# Editing a Nanobody Against a DUF4279 Protein: A Step-by-Step Walk

Our target was a DUF4279 domain-containing protein from Paenibacillus; DUF marks a domain of unknown function.

Target sequence: MKKTNVMVEFIITGDELNPNMVTEKLEMIPHHNWLKGDAIPGKSLTRKDSCWIISTGYEESLDINEQLEKMINRLSKKTNVLKEIKAMYNLDFLFAIIVNVENNEKPSMYFDSRFIEFTNDIKSEFYIDLYIY

The site combined two surfaces. Strands offered a largely nonpolar and aromatic patch, including the target's Ile11, Trp34, Leu94 and Tyr127. Beside it, a loop from Ile40 to Asp49 carried positive charge on Lys43, Arg47 and Lys48. Acidic target residues, among them Asp15, Asp92, Glu125 and Asp129, were scattered around.

The binder was a nanobody, numbered here sequentially along its chain.

Starting binder sequence: EVQLAESGGGLVEPGGSLRLSCAASGRVFIHTVYGWGRQAPGKQRELVATIGFRGKTDYVDSVKGRFTISRDNAKNTVYLQMNSLKPEDTAVYYCNAEKEYGIDAGPDSWGQGTQVTVSS

In silico complex, binder last:
Amino acid sequence: MKKTNVMVEFIITGDELNPNMVTEKLEMIPHHNWLKGDAIPGKSLTRKDSCWIISTGYEESLDINEQLEKMINRLSKKTNVLKEIKAMYNLDFLFAIIVNVENNEKPSMYFDSRFIEFTNDIKSEFYIDLYIY
Amino acid sequence: EVQLAESGGGLVEPGGSLRLSCAASGRVFIHTVYGWGRQAPGKQRELVATIGFRGKTDYVDSVKGRFTISRDNAKNTVYLQMNSLKPEDTAVYYCNAEKEYGIDAGPDSWGQGTQVTVSS
Repeated sequence: MKKTNVMVEFIITGDELNPNMVTEKLEMIPHHNWLKGDAIPGKSLTRKDSCWIISTGYEESLDINEQLEKMINRLSKKTNVLKEIKAMYNLDFLFAIIVNVENNEKPSMYFDSRFIEFTNDIKSEFYIDLYIY
Repeated sequence: EVQLAESGGGLVEPGGSLRLSCAASGRVFIHTVYGWGRQAPGKQRELVATIGFRGKTDYVDSVKGRFTISRDNAKNTVYLQMNSLKPEDTAVYYCNAEKEYGIDAGPDSWGQGTQVTVSS
């Protein structure tokens, strides 16, 4: 029986993004990256933009802040570099919060001041993909 | 899975217009890229227009200025307005949906298609 689980991804994207540059500047290895125009394995389409992505992976959780805090902790010493590359390459930052609710076990989903301050500081957006099973 | 239902195809004379619709349902991602592809008899399917969540569009050269893709996010519906139609636009038109940023994207989702025939 599956349990309610949460994944948080931090996504850097943009037409001019160089994922290798991001890896080097942040000194962080991404879980996924691609360039605009790259083939998507097994699909007829190509990538519409370039992306650099790190992830918590899916974890059993009843509180999205467990995953948000893990992600912010990984990025907390990188704020100045993030701001620099965003301005230099006209990049967008996104937090994707993917929630799979199992058996009506709804997680806590609130945004604390640390998250709000962090996302505002780096000019990041966020969104929730909520799936109820 | 996302489910796609196309409508609006038909027979039209050269120079005419059609508006195709595609309704998306099921597991629709919030950052979906919609597209329209077409496949003429004996040809490979080609993607002719795409639209991202924030409205960024892209078109192949053969339809630029004649076709317009648009979307209504509240209805999970995408449209293709086809003007100045030519016989070479004759094809089955398919709606496509993919997650814009890709990490959790499932397989390509295509609809069942709607026939567009342009003949005198």

Three binder loops, CDR1, CDR2 and CDR3, made most of the contacts. Structures and outcomes alike are computer predictions, and none has been tested at the bench. Each step edited the best design so far.

## Step 1: Arg54Lys/Gly102Ser/Asp104Gly

In CDR2, the binder's Arg54 formed a salt bridge with the target's Glu125. In CDR3, Gly102 only grazed the target's Trp34 and Arg47, while Asp104 hydrogen-bonded to its Tyr58.

Together the edits were predicted to boost binding greatly, and they were carried forward. Lys54 held no steady contact, but the backbone of Ser102 now hydrogen-bonded to the target's Arg47, and that of Ala105 to Lys43. The binder's Asp58 also gained a salt bridge with Lys48. These new polar contacts with the positive loop probably helped, though the gain can't be divided among the three edits.

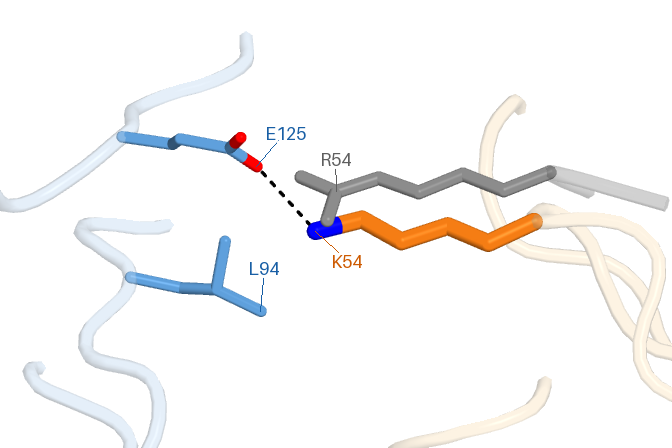
Close-up of Arg54Lys, with the old side chain in gray, the new one in orange, and the target's Leu94 and Glu125 in blue. Only one of the repeated predictions is pictured each time, with dashes for its possible hydrogen bonds; the discussion ignores those that don't recur across predictions.

## Step 2: Thr50Val/Asp108Leu

The binder's Thr50 in CDR2 packed against the target's Leu45 and hydrogen-bonded to Lys48. Asp108 in CDR3 lay against Lys43 and Ser44, with hydrogen bonds to Ser44's side and backbone.

The pair was predicted to be very harmful, so the best design so far stood. The model found no binding pose it could trust, leaving no new contacts to read. Both edits swapped a polar side chain for a greasy one, and leucine can't offer Lys43 a negative charge. Which edit did more damage is unknown.

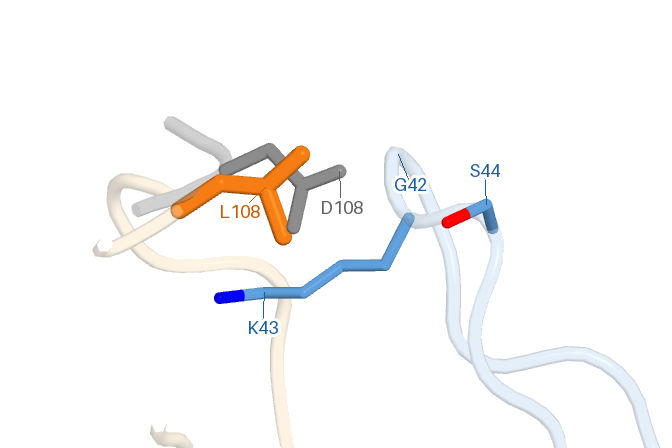
Close-up of Asp108Leu beside the target's Gly42, Lys43 and Ser44.

## Step 3: Tyr101Ser

This edit stood alone. The binder's Tyr101, in CDR3, reached the strand patch and packed against the target's Ile11, Thr13, Cys51 and Leu94.

Predicted affinity was far lower, and the edit was dropped. No reliable pose remained. Serine is small and has no aromatic ring, so it likely left that patch poorly covered.

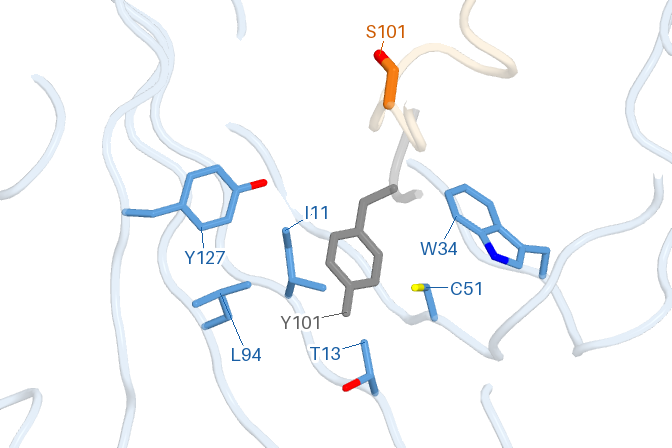
Close-up of Tyr101Ser, with the target's Ile11, Thr13, Trp34, Cys51, Leu94 and Tyr127.

## Step 4: Lys54His/Gly104Tyr/Pro107Val

The binder's Lys54 had no steady partner at this point. Gly104 grazed the target's Ile40, Pro41 and Arg47, and the backbone of Pro107 hydrogen-bonded to Lys43.

The modelled interface deteriorated, and the edits were not kept. His54 did gain a hydrogen bond to the target's Glu125, but Tyr104 and Val107 found nothing steady. The whole pose shifted: the binder's Arg27 lost its hydrogen bond to Tyr133, and Val33 its packing on Leu45. One new bond probably didn't repay those losses, and the three edits can't be untangled.

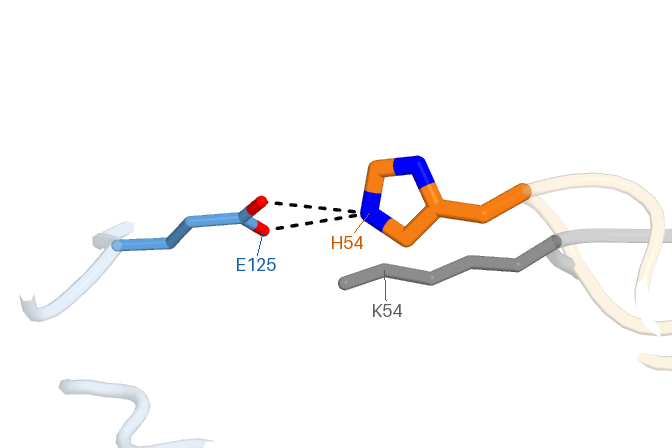
Close-up of Lys54His near the target's Glu125.

## Step 5: Glu100Lys/Tyr101Arg

The binder's Glu100, in CDR3, sat close to the target's Asp49, negative beside negative. Its neighbor Tyr101 still filled the strand patch. The first edit would reverse a charge; the second would put one where a ring had been.

Binding was predicted to diminish severely, and the best design so far was unchanged. No dependable pose emerged. Arginine is charged and lacks an aromatic ring, a likely poor match for the nonpolar part of the patch. Whatever Lys100 offered Asp49, it didn't rescue the pair.

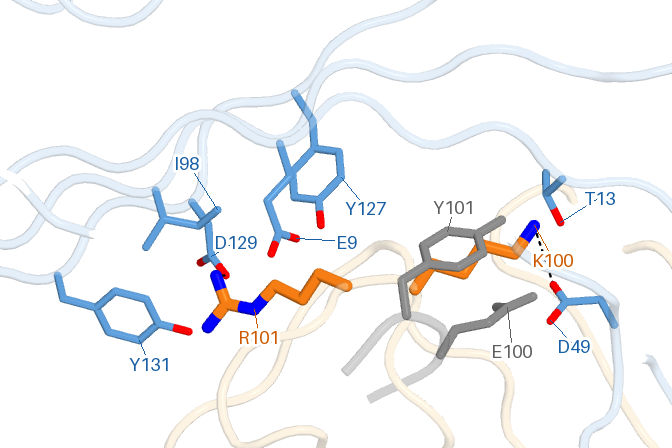
Close-up of Tyr101Arg and Glu100Lys, with target residues including Thr13, Asp49, Tyr127 and Asp129.

## Step 6: Glu98Ser/Tyr101Leu/Gly106Ala

All three sites lay in CDR3. The binder's Glu98 packed against the target's Lys43 and formed a salt bridge with it. Tyr101 covered the strand patch, and the backbone of Gly106 hydrogen-bonded to Lys43.

These edits, too, were predicted to be very harmful and were discarded, again without a credible pose. Serine gave up the charge that had paired with Lys43, and leucine, though greasy, gave up the ring. Either could have contributed; the combination doesn't say.

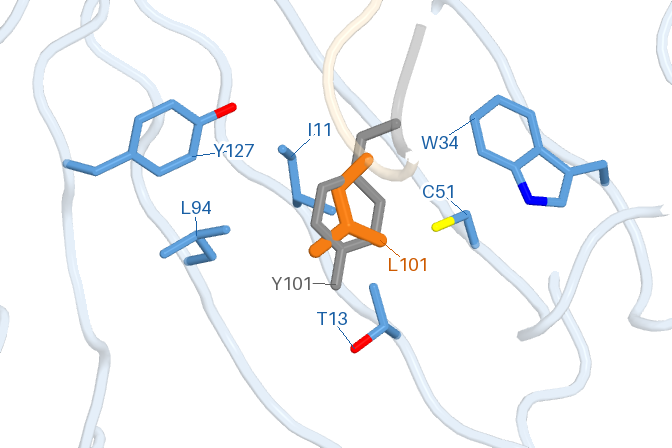
Close-up of Tyr101Leu, with the target's Ile11, Thr13, Trp34, Cys51, Leu94 and Tyr127.

## Step 7: Thr50Gln/Tyr101Thr/Ser102Gln

The binder's Thr50 still touched the target's Leu45 and Lys48, and Tyr101 its strand patch. The backbone of Ser102 hydrogen-bonded to Arg47.

Predicted affinity came out far lower, so nothing was carried forward. The model again gave no pose worth interpreting. Threonine at 101 is much smaller than tyrosine and not aromatic, a plausible weakness it shares with serine. The two glutamines may also have hurt.

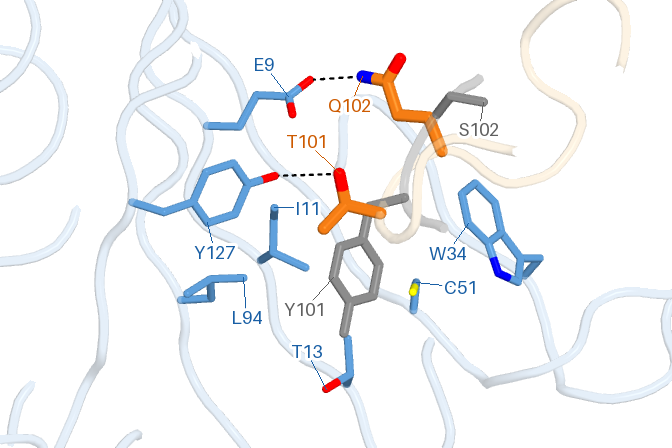
Close-up of Tyr101Thr and Ser102Gln, with target residues including Ile11, Trp34, Cys51 and Leu94.

## Step 8: Glu98Gly/Tyr101Trp/Ile103Val

This time an aromatic residue replaced the binder's Tyr101. Alongside it, Glu98 lost its side chain, and with it the means to pair with the target's Lys43. Ile103, which packed on the target's His32, became slightly smaller.

The modelled interface deteriorated badly, and the best design so far held its place. With no confident placement, there were no contacts to compare. Tryptophan is bulkier than tyrosine and may not have fitted, but the loss of Glu98's charge is an equally fair suspect.

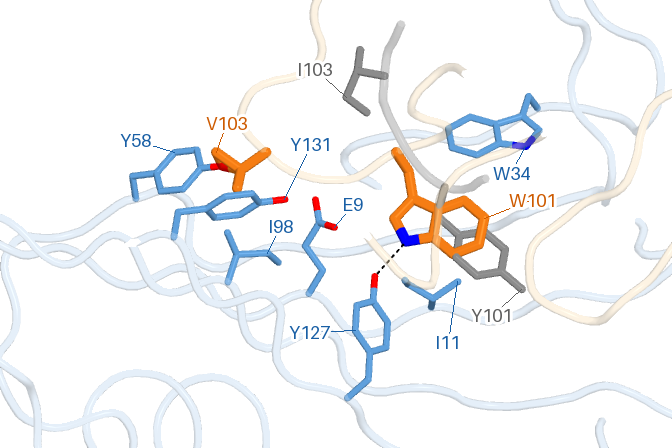
Close-up of Tyr101Trp and Ile103Val, with target residues including Ile11, Trp34, Tyr58 and Tyr127.

## Step 9: His31Tyr

The binder's His31, in CDR1, packed against the target's Tyr127. The single edit kept an aromatic side chain there but made it larger.

It was predicted to be harmless, with affinity about level, and was not carried forward. Tyr31 kept Tyr127 and added packing on the target's Leu94, while the binder's Tyr101 picked up Trp34. Both side chains are aromatic, which may be why either served.

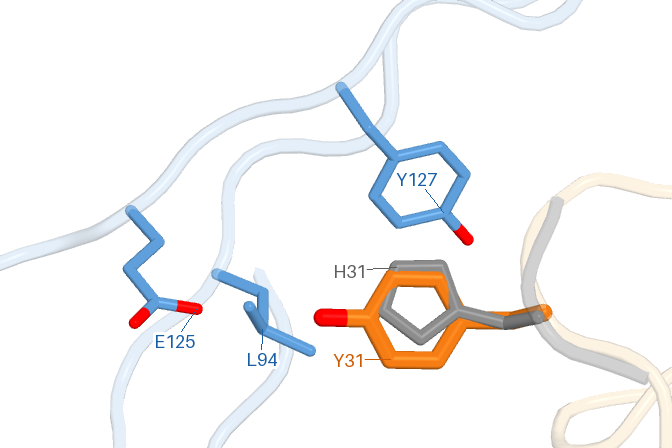
Close-up of His31Tyr, with the target's Leu94, Glu125 and Tyr127.

## Step 10: Ile30Ser/Ile103Asn

Two greasy residues became polar. The binder's Ile30, in CDR1, merely brushed the target's Ile128 and Asp129, while Ile103, in CDR3, packed on His32.

The pair was predicted to be helpful, and it became part of the best design so far. Ser30 packed on the target's Tyr127, and its backbone hydrogen-bonded to Asp129. Asn103 made only light contact with His32 and Pro41. Elsewhere, the binder's Arg27 switched its hydrogen bond from Tyr133 to the backbone of Ile132. Polar side chains probably suited these thinly packed spots better, though the edits' shares remain unknown.

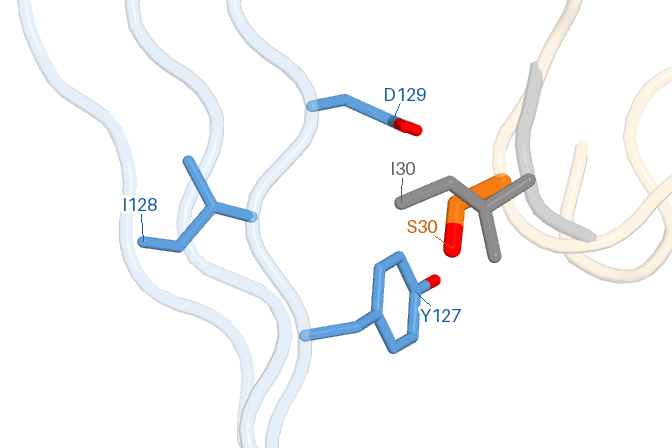
Close-up of Ile30Ser, with the target's Tyr127, Ile128 and Asp129.

## Step 11: Arg27Ser/Ile51Arg

The binder's Arg27, in CDR1, hydrogen-bonded to the backbone of the target's Ile132 and packed on Tyr133. Ile51, in CDR2, just brushed Lys48.

Together these edits were predicted to diminish binding greatly, and they were dropped. Neither new residue made a steady contact. The binder's Lys99 gained a salt bridge with the target's Asp129, but packing on Leu45, Trp34 and Ser44 was lost elsewhere. Serine is probably too short to replace Arg27's contacts, and Arg51 brought positive charge near Lys48.

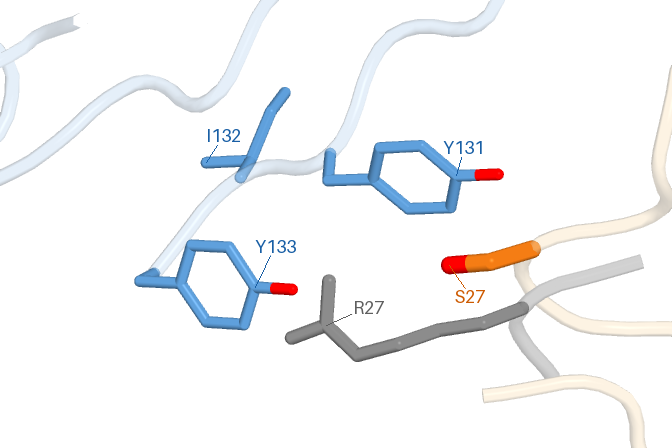
Close-up of Arg27Ser, with the target's Tyr131, Ile132 and Tyr133.

## Step 12: Ile51Tyr

Position 51 was edited again, now by itself. The binder's Ile51 still had only its light touch on the target's Lys48.

Predicted affinity fell sharply, and the isoleucine stayed. No trustworthy pose came back. So slight a contact doesn't explain so large an effect; perhaps the bulkier tyrosine simply didn't fit.

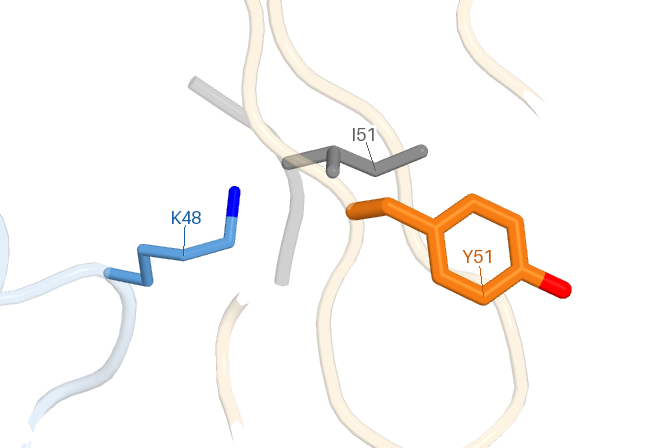
Close-up of Ile51Tyr beside the target's Lys48.

## Step 13: Gly52Arg/Lys54Arg/Glu100Met

In the best design so far, the binder's Lys54 now formed a salt bridge with the target's Asp92. Gly52 grazed Lys48, and Glu100 lightly touched Trp34, Arg47 and Lys48.

The set was predicted to be very harmful and was not kept. On paper it gained plenty: Arg52 formed a salt bridge with the target's Asp49 and hydrogen-bonded to the backbone of Lys48, and Arg54 paired with Glu125. Yet the binder's Val33 and Thr50 lost their packing on Leu45, and Leu47 lost Ser44. The new charge pairs apparently didn't make up for that lost packing.

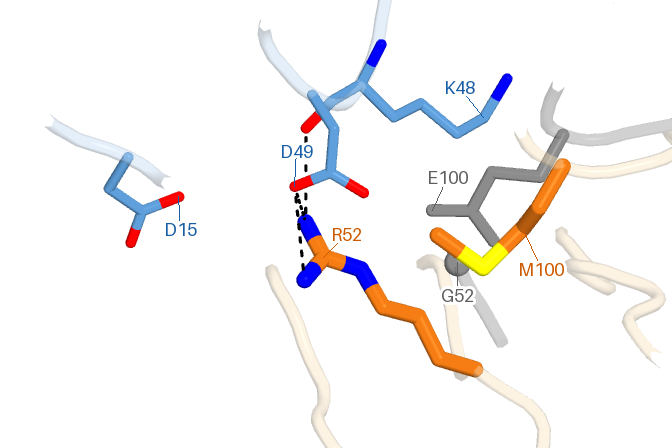
Close-up of Glu100Met and Gly52Arg, with the target's Asp15, Lys48 and Asp49.

## Step 14: Gly104Asp

This edit restored the starting residue at 104, now in a changed setting. The binder's Gly104 grazed the target's Ile40, Pro41 and Lys43.

The effect was predicted to be neutral, and glycine remained. Asp104 merely grazed Lys43. The binder's Asn103 gained packing on the target's His32 and a hydrogen bond to Arg47, while Tyr101 lost Trp34 and Ala105's backbone lost Lys43. Those gains and losses may have cancelled out.

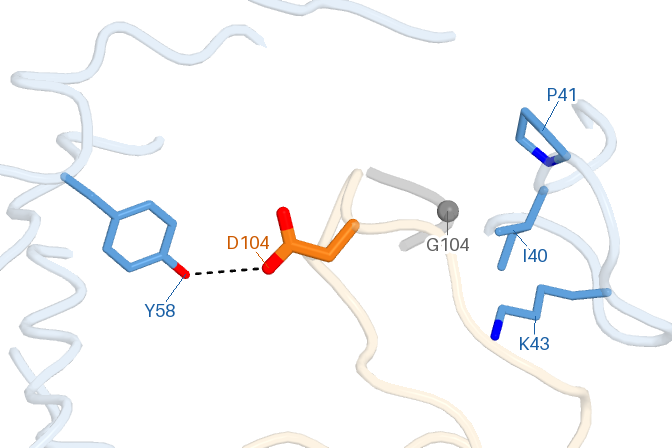
Close-up of Gly104Asp, with the target's Ile40, Pro41, Lys43 and Tyr58.

## Step 15: Phe29Pro

The binder's Phe29, in CDR1, made only light contact with the target's Asp129 and Tyr131.

The modelled interface improved, and Pro29 was carried forward. Proline grazed the same two residues. The one new attraction lay elsewhere: the binder's Lys56 hydrogen-bonded to the backbone of Lys48, though it also came near Lys36, a like charge. These contacts don't clearly explain the gain.

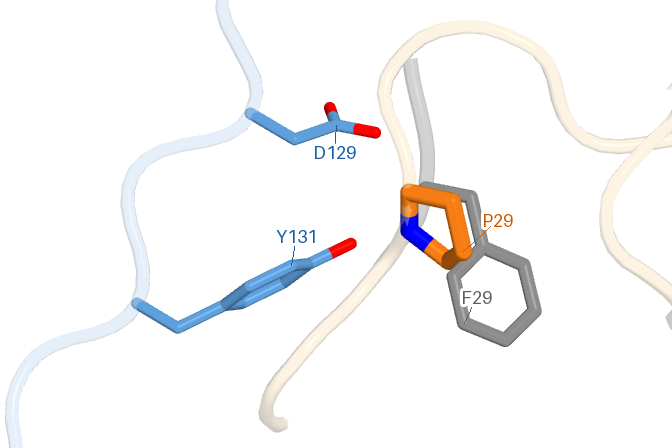
Close-up of Phe29Pro, with the target's Asp129 and Tyr131.

## Step 16: Ala105Ser

The binder's Ala105, in CDR3, met the target through its backbone, which hydrogen-bonded to Lys43.

Predicted affinity was essentially unchanged, so alanine stayed. Ser105 kept the same backbone bond, while Lys56 lost its hydrogen bond to Lys48. A contact made by the backbone likely depends little on so small a side-chain change.

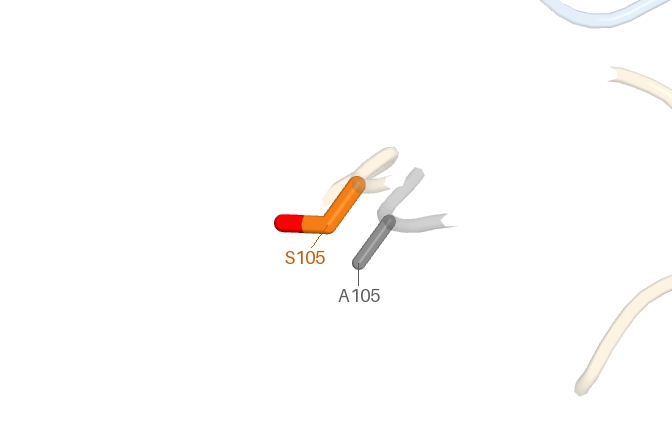
Close-up of Ala105Ser, where no target residue is close enough to be drawn.

## The Overall Best and What This Target Wants

The design from step 15 finished as the overall best, predicted to bind far better than the start, with a moderately confident interface.

Final binder sequence: EVQLAESGGGLVEPGGSLRLSCAASGRVPSHTVYGWGRQAPGKQRELVATIGFKGKTDYVDSVKGRFTISRDNAKNTVYLQMNSLKPEDTAVYYCNAEKEYSNGAGPDSWGQGTQVTVSS

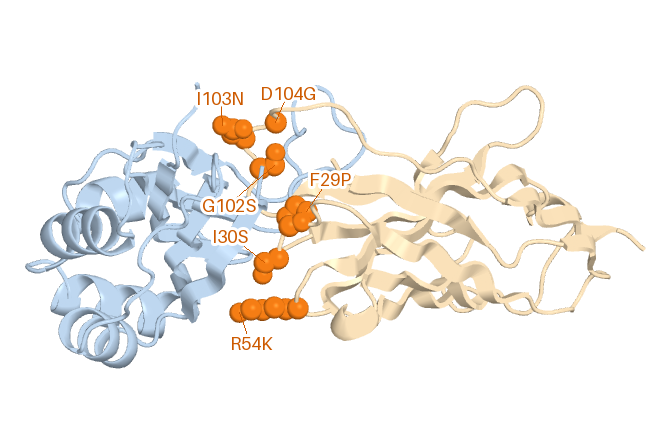
The whole final complex, with the target in pale blue, the binder in pale orange, and side chains that differ from the start as orange spheres.

The predictions favored, above all, tyrosine at binder position 101, against the target's Ile11, Thr13, Trp34, Cys51 and Leu94. Serine alone was very harmful there, and arginine, leucine, threonine and tryptophan all failed in company.

For the target's positive loop, they favored acidic residues at 98 and 108, facing Lys43 and Ser44, and threonine at 50, touching Leu45 and Lys48. Replacements at these positions were only tried alongside other edits, so the case is suggestive. Isoleucine at 51 had firmer support, since tyrosine alone was very harmful.

At the CDR1 edge, Arg27 looked worth keeping for Ile132 and Tyr133, though its loss was tested only alongside Ile51Arg. Position 31 accepted histidine or tyrosine. Proline at 29 helped by itself; serine at 30 and asparagine at 103 helped as a pair. Lysine at 54 could pair with Asp92 or Glu125, but its own share of the first gain is unknown.

What to avoid? Giving up Tyr101, crowding position 51, and trading packing around Leu45 for extra charge pairs. Small changes at 104 and 105 mattered little.